Mutational analysis of a nanobody against an ApaG domain-containing protein

Target, an ApaG domain-containing protein: MVTKVTKGIKISVETKFEGSIYREHQLFQAFSYTITIENLSKDTIQLLNRFWEIRDALKLPEYVEGEGVIGKKPVIPPQQKHSYSSGCLLSSPIGSMNGYYEMLNFSTGKTFKVSIPNFKLSAPFILN

Starting nanobody, numbered sequentially along the chain: QVQLQESGGGSVQPGGSLTLSCAASGYTDGLIHMGWFRQAPGKENEGVAAILLFSGAPTYADSVKGRFTISRDNAKDTVYLRMNSLKPEDTAIYYCASTRRPIFSKKGIDYWGQGTQVTVSS

Modelled complex:
Amino acid sequence: MVTKVTKGIKISVETKFEGSIYREHQLFQAFSYTITIENLSKDTIQLLNRFWEIRDALKLPEYVEGEGVIGKKPVIPPQQKHSYSSGCLLSSPIGSMNGYYEMLNFSTGKTFKVSIPNFKLSAPFILN
Amino acid sequence: QVQLQESGGGSVQPGGSLTLSCAASGYTDGLIHMGWFRQAPGKENEGVAAILLFSGAPTYADSVKGRFTISRDNAKDTVYLRMNSLKPEDTAIYYCASTRRPIFSKKGIDYWGQGTQVTVSS
């Protein structure tokens, strides 16, 4: 588990190797991750957008962005948290992800970025 | 290409139940999420539920949490939406959606079904 705090917003990431997916022409390594966004500040915030950099050891970096969670933009009051899970398929048994959230602060009316700490994705069979 | 085929729509009275299914066919390798959006008359398309295919982890819109359950068939690339305690505001066209991306959002959907009507009225 990796954790980072940006402007009172704590991001925690847990990862899990979900297995290999064999198809006729390609092998994928499936990973899930759970992110917890905890608002340690005094202000209500809203997650607007997510930005990801995905590094697969066998590929050029991939960049992904999208708004909200399932098309919704969660509002997180002070001392509350929001968790969600997602997944990633890599062609390599090793890679990493990093990125940031774009947030709205309801007290200032301004947007700000919250870093997502870099986390590794590695299949357990590579360690043997 | 992936084709998504919904089934199970229909009419029920308030408080009733329906189960929708969505079967994916074609090049289904690498699909990460499958789920449902809905569009009610005069309203914007909204996300309802999604499932992370390789783990089964669900996500729900607040408006349906506790009433709807999304699940998957491990071997067949099929997802189900069990809808309980249906309300008139659940009346909509329900669209199956799938993506190869780690974000399940309307902008990031790669494949859409044609939709199935759900009507909740007395």

All structures and effects on binding are computed predictions, not measurements.

Step 1. With D29A and R101W in place, the binder is predicted to bind far better. In CDR1, Asp29 touches only target Arg23, whereas Ala29 also meets Phe28 and Glu24, forming a backbone hydrogen bond with the latter. Binder Thr28 gains hydrogen bonds to that glutamate too. In CDR3, Trp101 lies against target Glu62 and Val64, where arginine had no steady partner. Removing a negative charge near a glutamate and adding an aromatic surface may both contribute. This design becomes the parent.

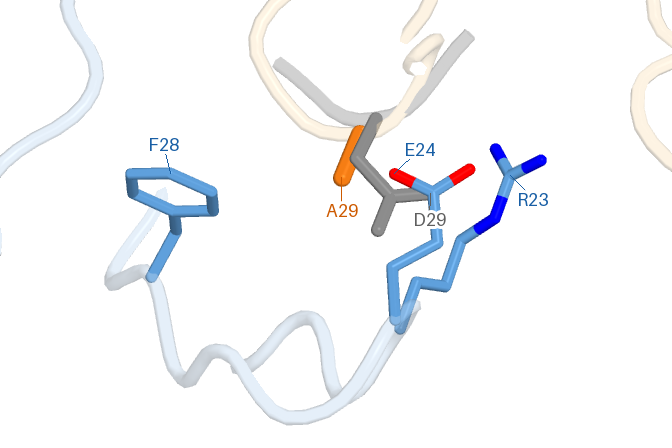
D29A beside target Arg23, Glu24 and Phe28, with the old side chain gray, the new one orange and target residues blue. Dashes in these pictures mark polar contacts in a single prediction; a bond that most other predictions lack is treated as absent in the text.

Step 2. For this binder, A29V is predicted to hinder binding. Valine still touches target Arg23 and Phe28, but binder residues 28 and 29 both lose their hydrogen bonds to target Glu24. Branching so close to the backbone may suit this loop poorly. Ala29 stays.

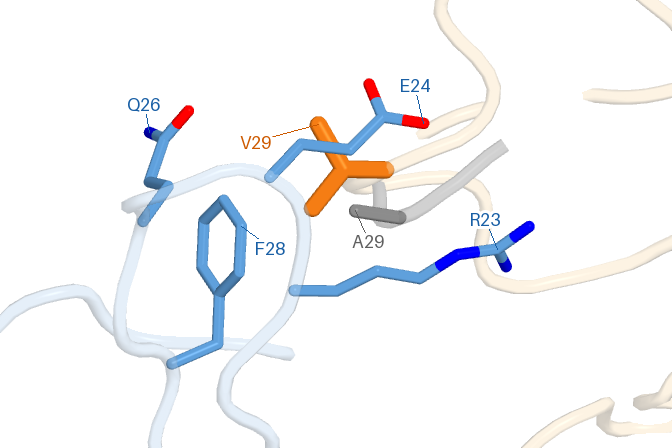
A29V beside target Arg23, Glu24, Gln26 and Phe28.

Step 3. The modelled interface with S55N and G108N is better than that of the parent. In CDR2, Ser55 only grazes target Glu18, while the longer Asn55 rests against it and forms a hydrogen bond. In CDR3, Asn108 hydrogen-bonds to the backbone of target Glu65, where glycine made no lasting contact. Either amide could account for the gain, and both are carried forward.

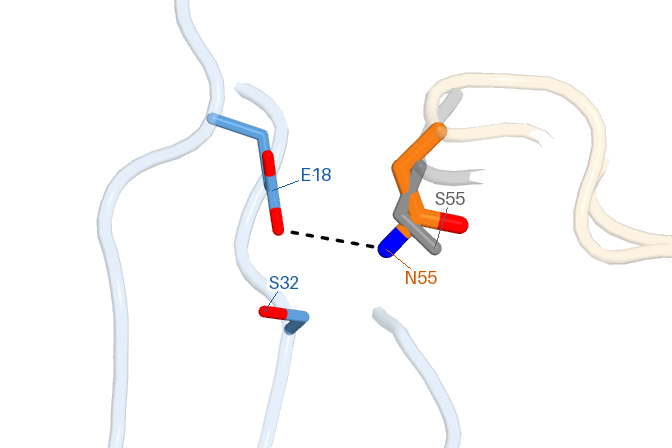
S55N with target Glu18 and Ser32.

Step 4. Consider Y27M with S105R. Relative to the parent, predicted affinity is lowered. Met27 in CDR1 touches target Glu24 and Gln26 but lacks the tyrosine's hydrogen bond to Gln26. Arg105 in CDR3 adds a salt bridge to the serine's contact with target Glu67, while binder Trp101 and Ile103 lose contact with target Ile54 and Trp52, respectively. The new charge pair apparently cannot offset these losses, and neither mutation is kept.

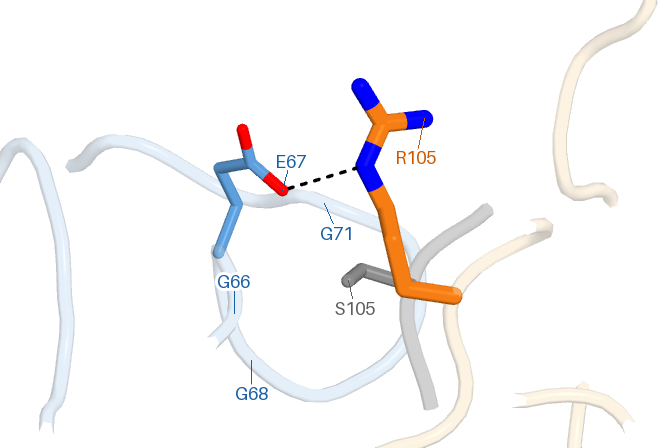
S105R near target Gly66, Glu67, Gly68 and Gly71.

Step 5. With I103V in place, the binder is expected to bind about as well as the parent. Ile103 in CDR3 spans target Trp52, Val64, Glu65 and Gly66, of which the shorter valine reaches only Gly66. The contacts do not explain why this loss is tolerated. The parent retains Ile103.

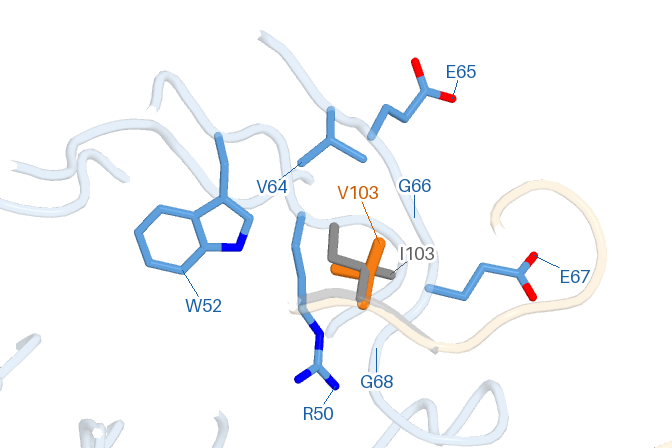
I103V among target Arg50, Trp52 and Val64 through Gly68.

Step 6. For this binder, F104Y is predicted to be binding-neutral. Either CDR3 residue lies against target Val69 and Ile70 and shares a main-chain hydrogen bond with Ile70. The added hydroxyl finds no new partner, suggesting that the ring and backbone provide the interaction. Phe104 stays.

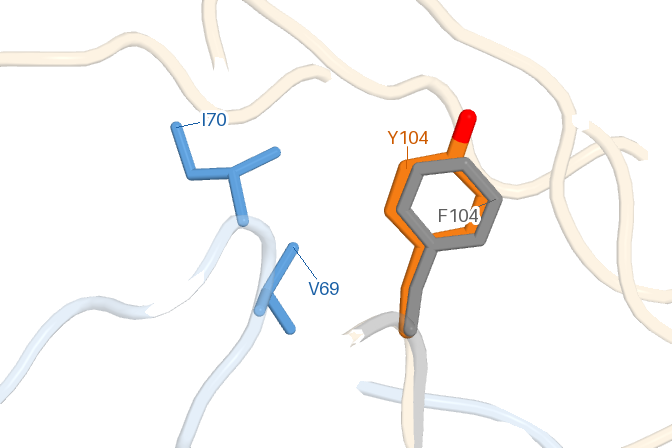
F104Y beside target Val69 and Ile70.

Step 7. The modelled interface with K107H and N108Q is about equal to that of the parent. In CDR3, His107 gives up the lysine's salt bridge to target Glu65 without finding another steady contact. Gln108 preserves the hydrogen bond to that glutamate's backbone and adds packing against target Val64 and Glu65. The effects may cancel, or each may be small. Neither mutation is adopted.

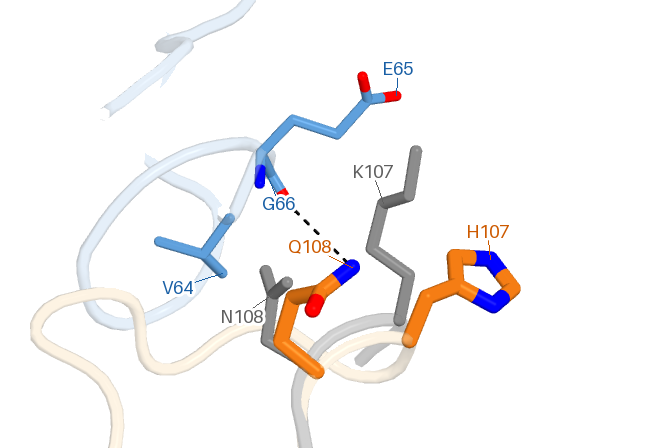
K107H and N108Q with target Val64, Glu65 and Gly66.

Step 8. Consider A29Q. Predicted affinity is neither appreciably raised nor lowered. Like valine, glutamine keeps contact with target Arg23 and Phe28 while the loop's hydrogen bonds to target Glu24 disappear. Losing those bonds therefore cannot alone explain step 2, and side-chain shape near the backbone may matter more. The parent is unchanged.

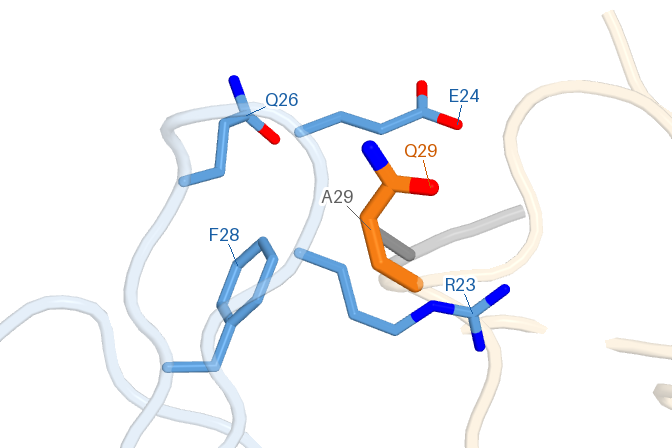
A29Q beside target Arg23, Glu24, Gln26 and Phe28.

Step 9. With F54M in place, the binder is predicted to bind better. Met54 in CDR2 retains the phenylalanine's contacts with target Glu18, Ala30, Phe31, Ser32 and Gly87, losing only Leu89. Binder Ile32 now reaches target Gly87, and binder His33 hydrogen-bonds to target Ser86. A flexible hydrophobic chain may settle onto these strands more easily than a rigid ring. Met54 joins the parent.

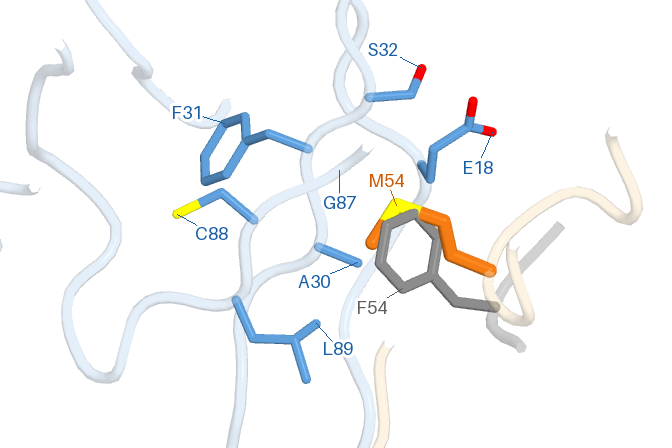
F54M among target Glu18, Ala30 through Ser32, and Gly87 through Leu89.

Step 10. For this binder, A29Y with F104A is predicted to hinder binding severely. Tyr29 touches target Arg23, Glu24 and Phe28, trading the alanine's backbone hydrogen bond with Glu24 for a bond to Gln26. Ala104 loses both the packing against target Val69 and Ile70 and the main-chain bond, and the binder shifts on the target. Removing the ring plausibly releases an anchor, although the bulky Tyr29 may share responsibility. Both mutations are discarded.

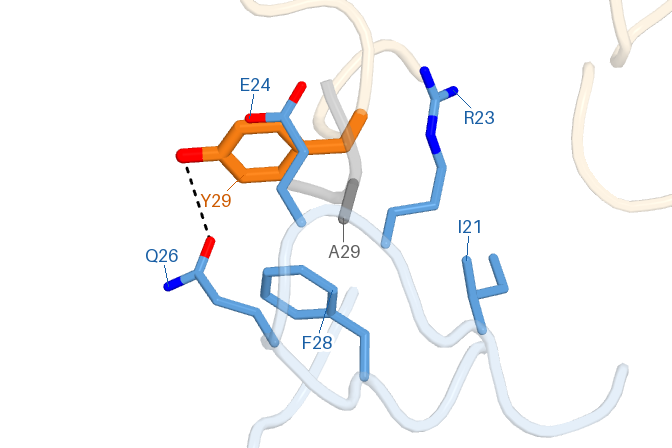
A29Y near target Ile21, Arg23, Glu24, Gln26 and Phe28.

Step 11. The modelled interface with I103V and F104R is far worse than that of the parent. Val103 touches only target Val64, where isoleucine also reached Arg50, Trp52, Glu65 and Gly66. Arg104 holds none of the phenylalanine's contacts, and the binder again changes position. Because I103V alone was tolerated in an earlier parent, the likelier cause is replacing the ring with a charged group at a hydrophobic patch. The parent stands.

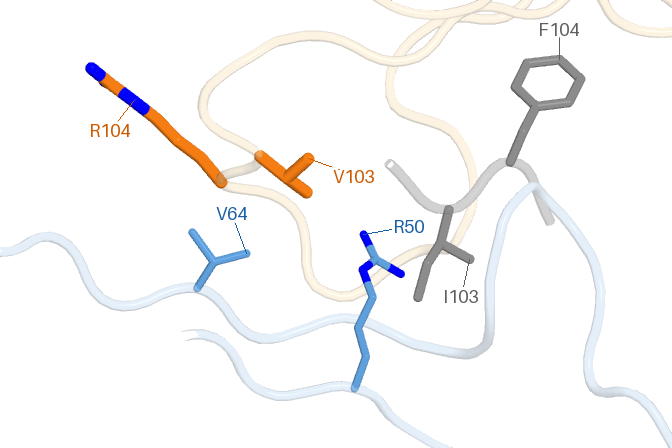
I103V and F104R with target Arg50 and Val64, the old binder overlaid on the new pose.

Step 12. Consider Y27F with S105V. Relative to the parent, predicted affinity is essentially unchanged. Phe27 meets target Glu24 as tyrosine did, and Val105 meets target Glu67 as serine did. Neither hydroxyl hydrogen-bonds to the target in this parent, which may explain why both are dispensable. The mutations are not retained.

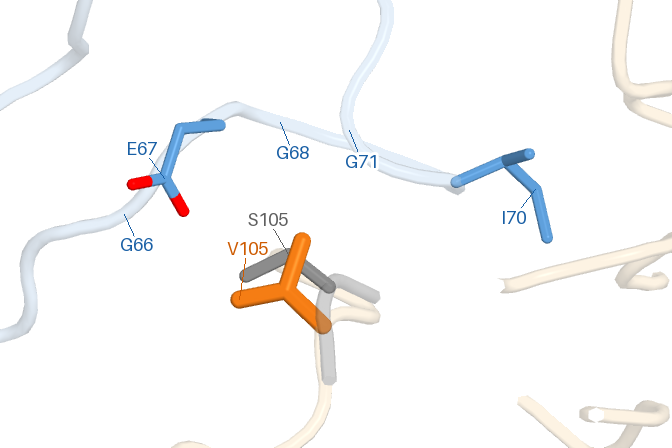
S105V near target Gly66, Glu67, Gly68, Ile70 and Gly71.

Step 13. With G30V and S105Y in place, the binder is expected to bind much as before. Val30 in CDR1 rests against target Phe28, which glycine only brushed, and Tyr105 extends the serine's reach from target Glu67 to Ile70 and Gly71. The additional contact brings no evident benefit, and the parent is kept.

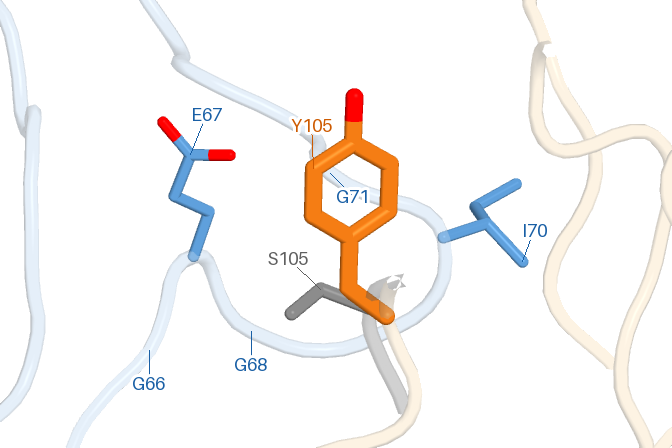
S105Y near target Gly66, Glu67, Gly68, Ile70 and Gly71.

Step 14. For this binder, A29D with M54F, restoring two starting residues, is predicted to hinder binding greatly. Asp29 loses the backbone hydrogen bond to target Glu24 and places a like charge beside it, while target Arg23 loses its bonds to binder Thr28 and Asp77. Phe54 gains target Ile21 and Leu89 but leaves Ser32. The decline exceeds the gain in step 9, suggesting that charge repulsion adds to the cost of removing methionine. Neither reversion is kept.

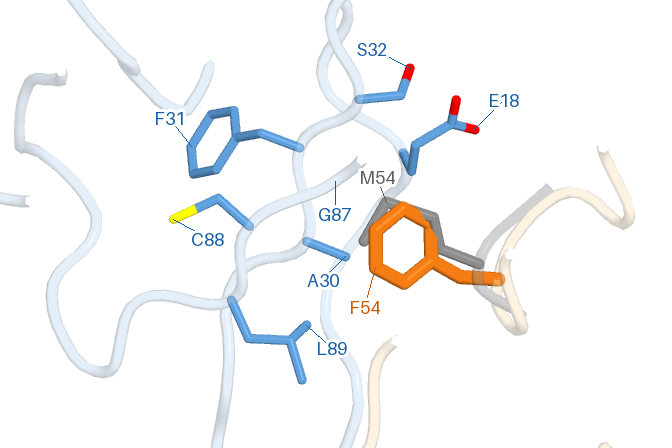
M54F among target Glu18, Ala30 through Ser32, and Gly87 through Leu89.

Step 15. The modelled interface with N55F is worse than that of the parent. Phe55 lies against target Glu18 and Ser32 but cannot reproduce the asparagine's hydrogen bond to Glu18. Covering a carboxylate with a nonpolar ring, without offering it a donor, is probably unfavorable. Asn55 stays.

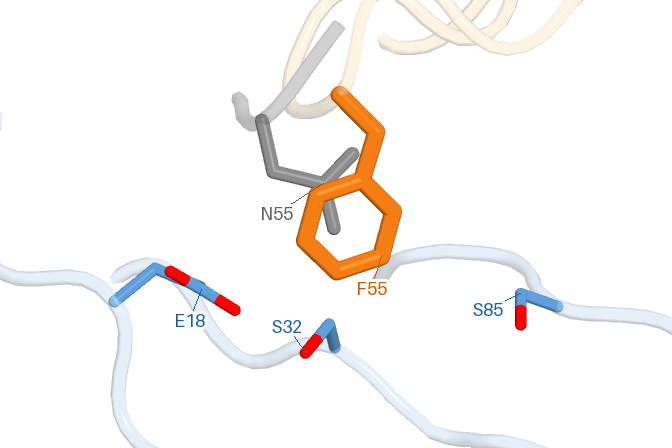
N55F with target Glu18, Ser32 and Ser85.

The best design is that of step 9, which carries D29A, F54M, S55N, R101W and G108N and is predicted to bind far better than the starting nanobody.

Final sequence: QVQLQESGGGSVQPGGSLTLSCAASGYTAGLIHMGWFRQAPGKENEGVAAILLMNGAPTYADSVKGRFTISRDNAKDTVYLRMNSLKPEDTAIYYCASTRWPIFSKKNIDYWGQGTQVTVSS

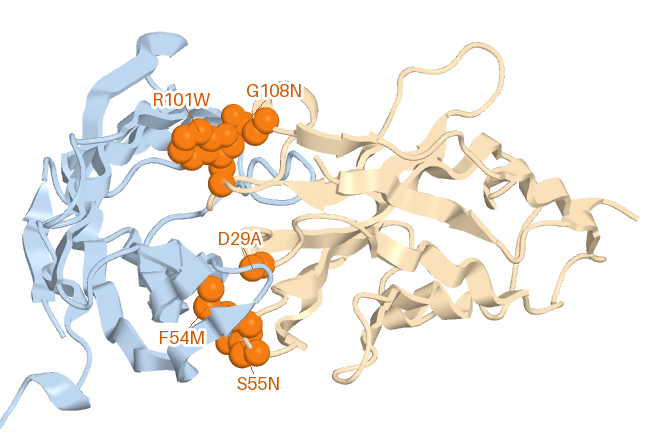
The final complex, with the target pale blue, the binder pale orange and side chains that differ from the start as orange spheres.

Against this target, the predictions favor hydrophobic packing from CDR2 and CDR3, supported by hydrogen bonds to acidic residues. In CDR3, they favor phenylalanine or tyrosine at binder position 104, over target Val69 and Ile70. Binder Trp101, Pro102 and Ile103 cover the target strands around Trp52, Ile54 and Val64, with valine tolerated at 103, and an amide at binder position 108 reaches the backbone of target Glu65. In CDR2, methionine is preferred to phenylalanine at 54, as is hydrogen-bonding asparagine at 55. In CDR1, alanine or glutamine suits position 29. The individual benefits of binder Trp101 and Asn108 remain uncertain, since each arrived with another mutation.

The predictions disfavor valine and probably an acidic residue at binder position 29, a nonpolar ring at 55, and loss of the ring at 104. Extra contact alone is a poor guide: no design with a larger side chain at binder position 30 or 105 improves predicted binding.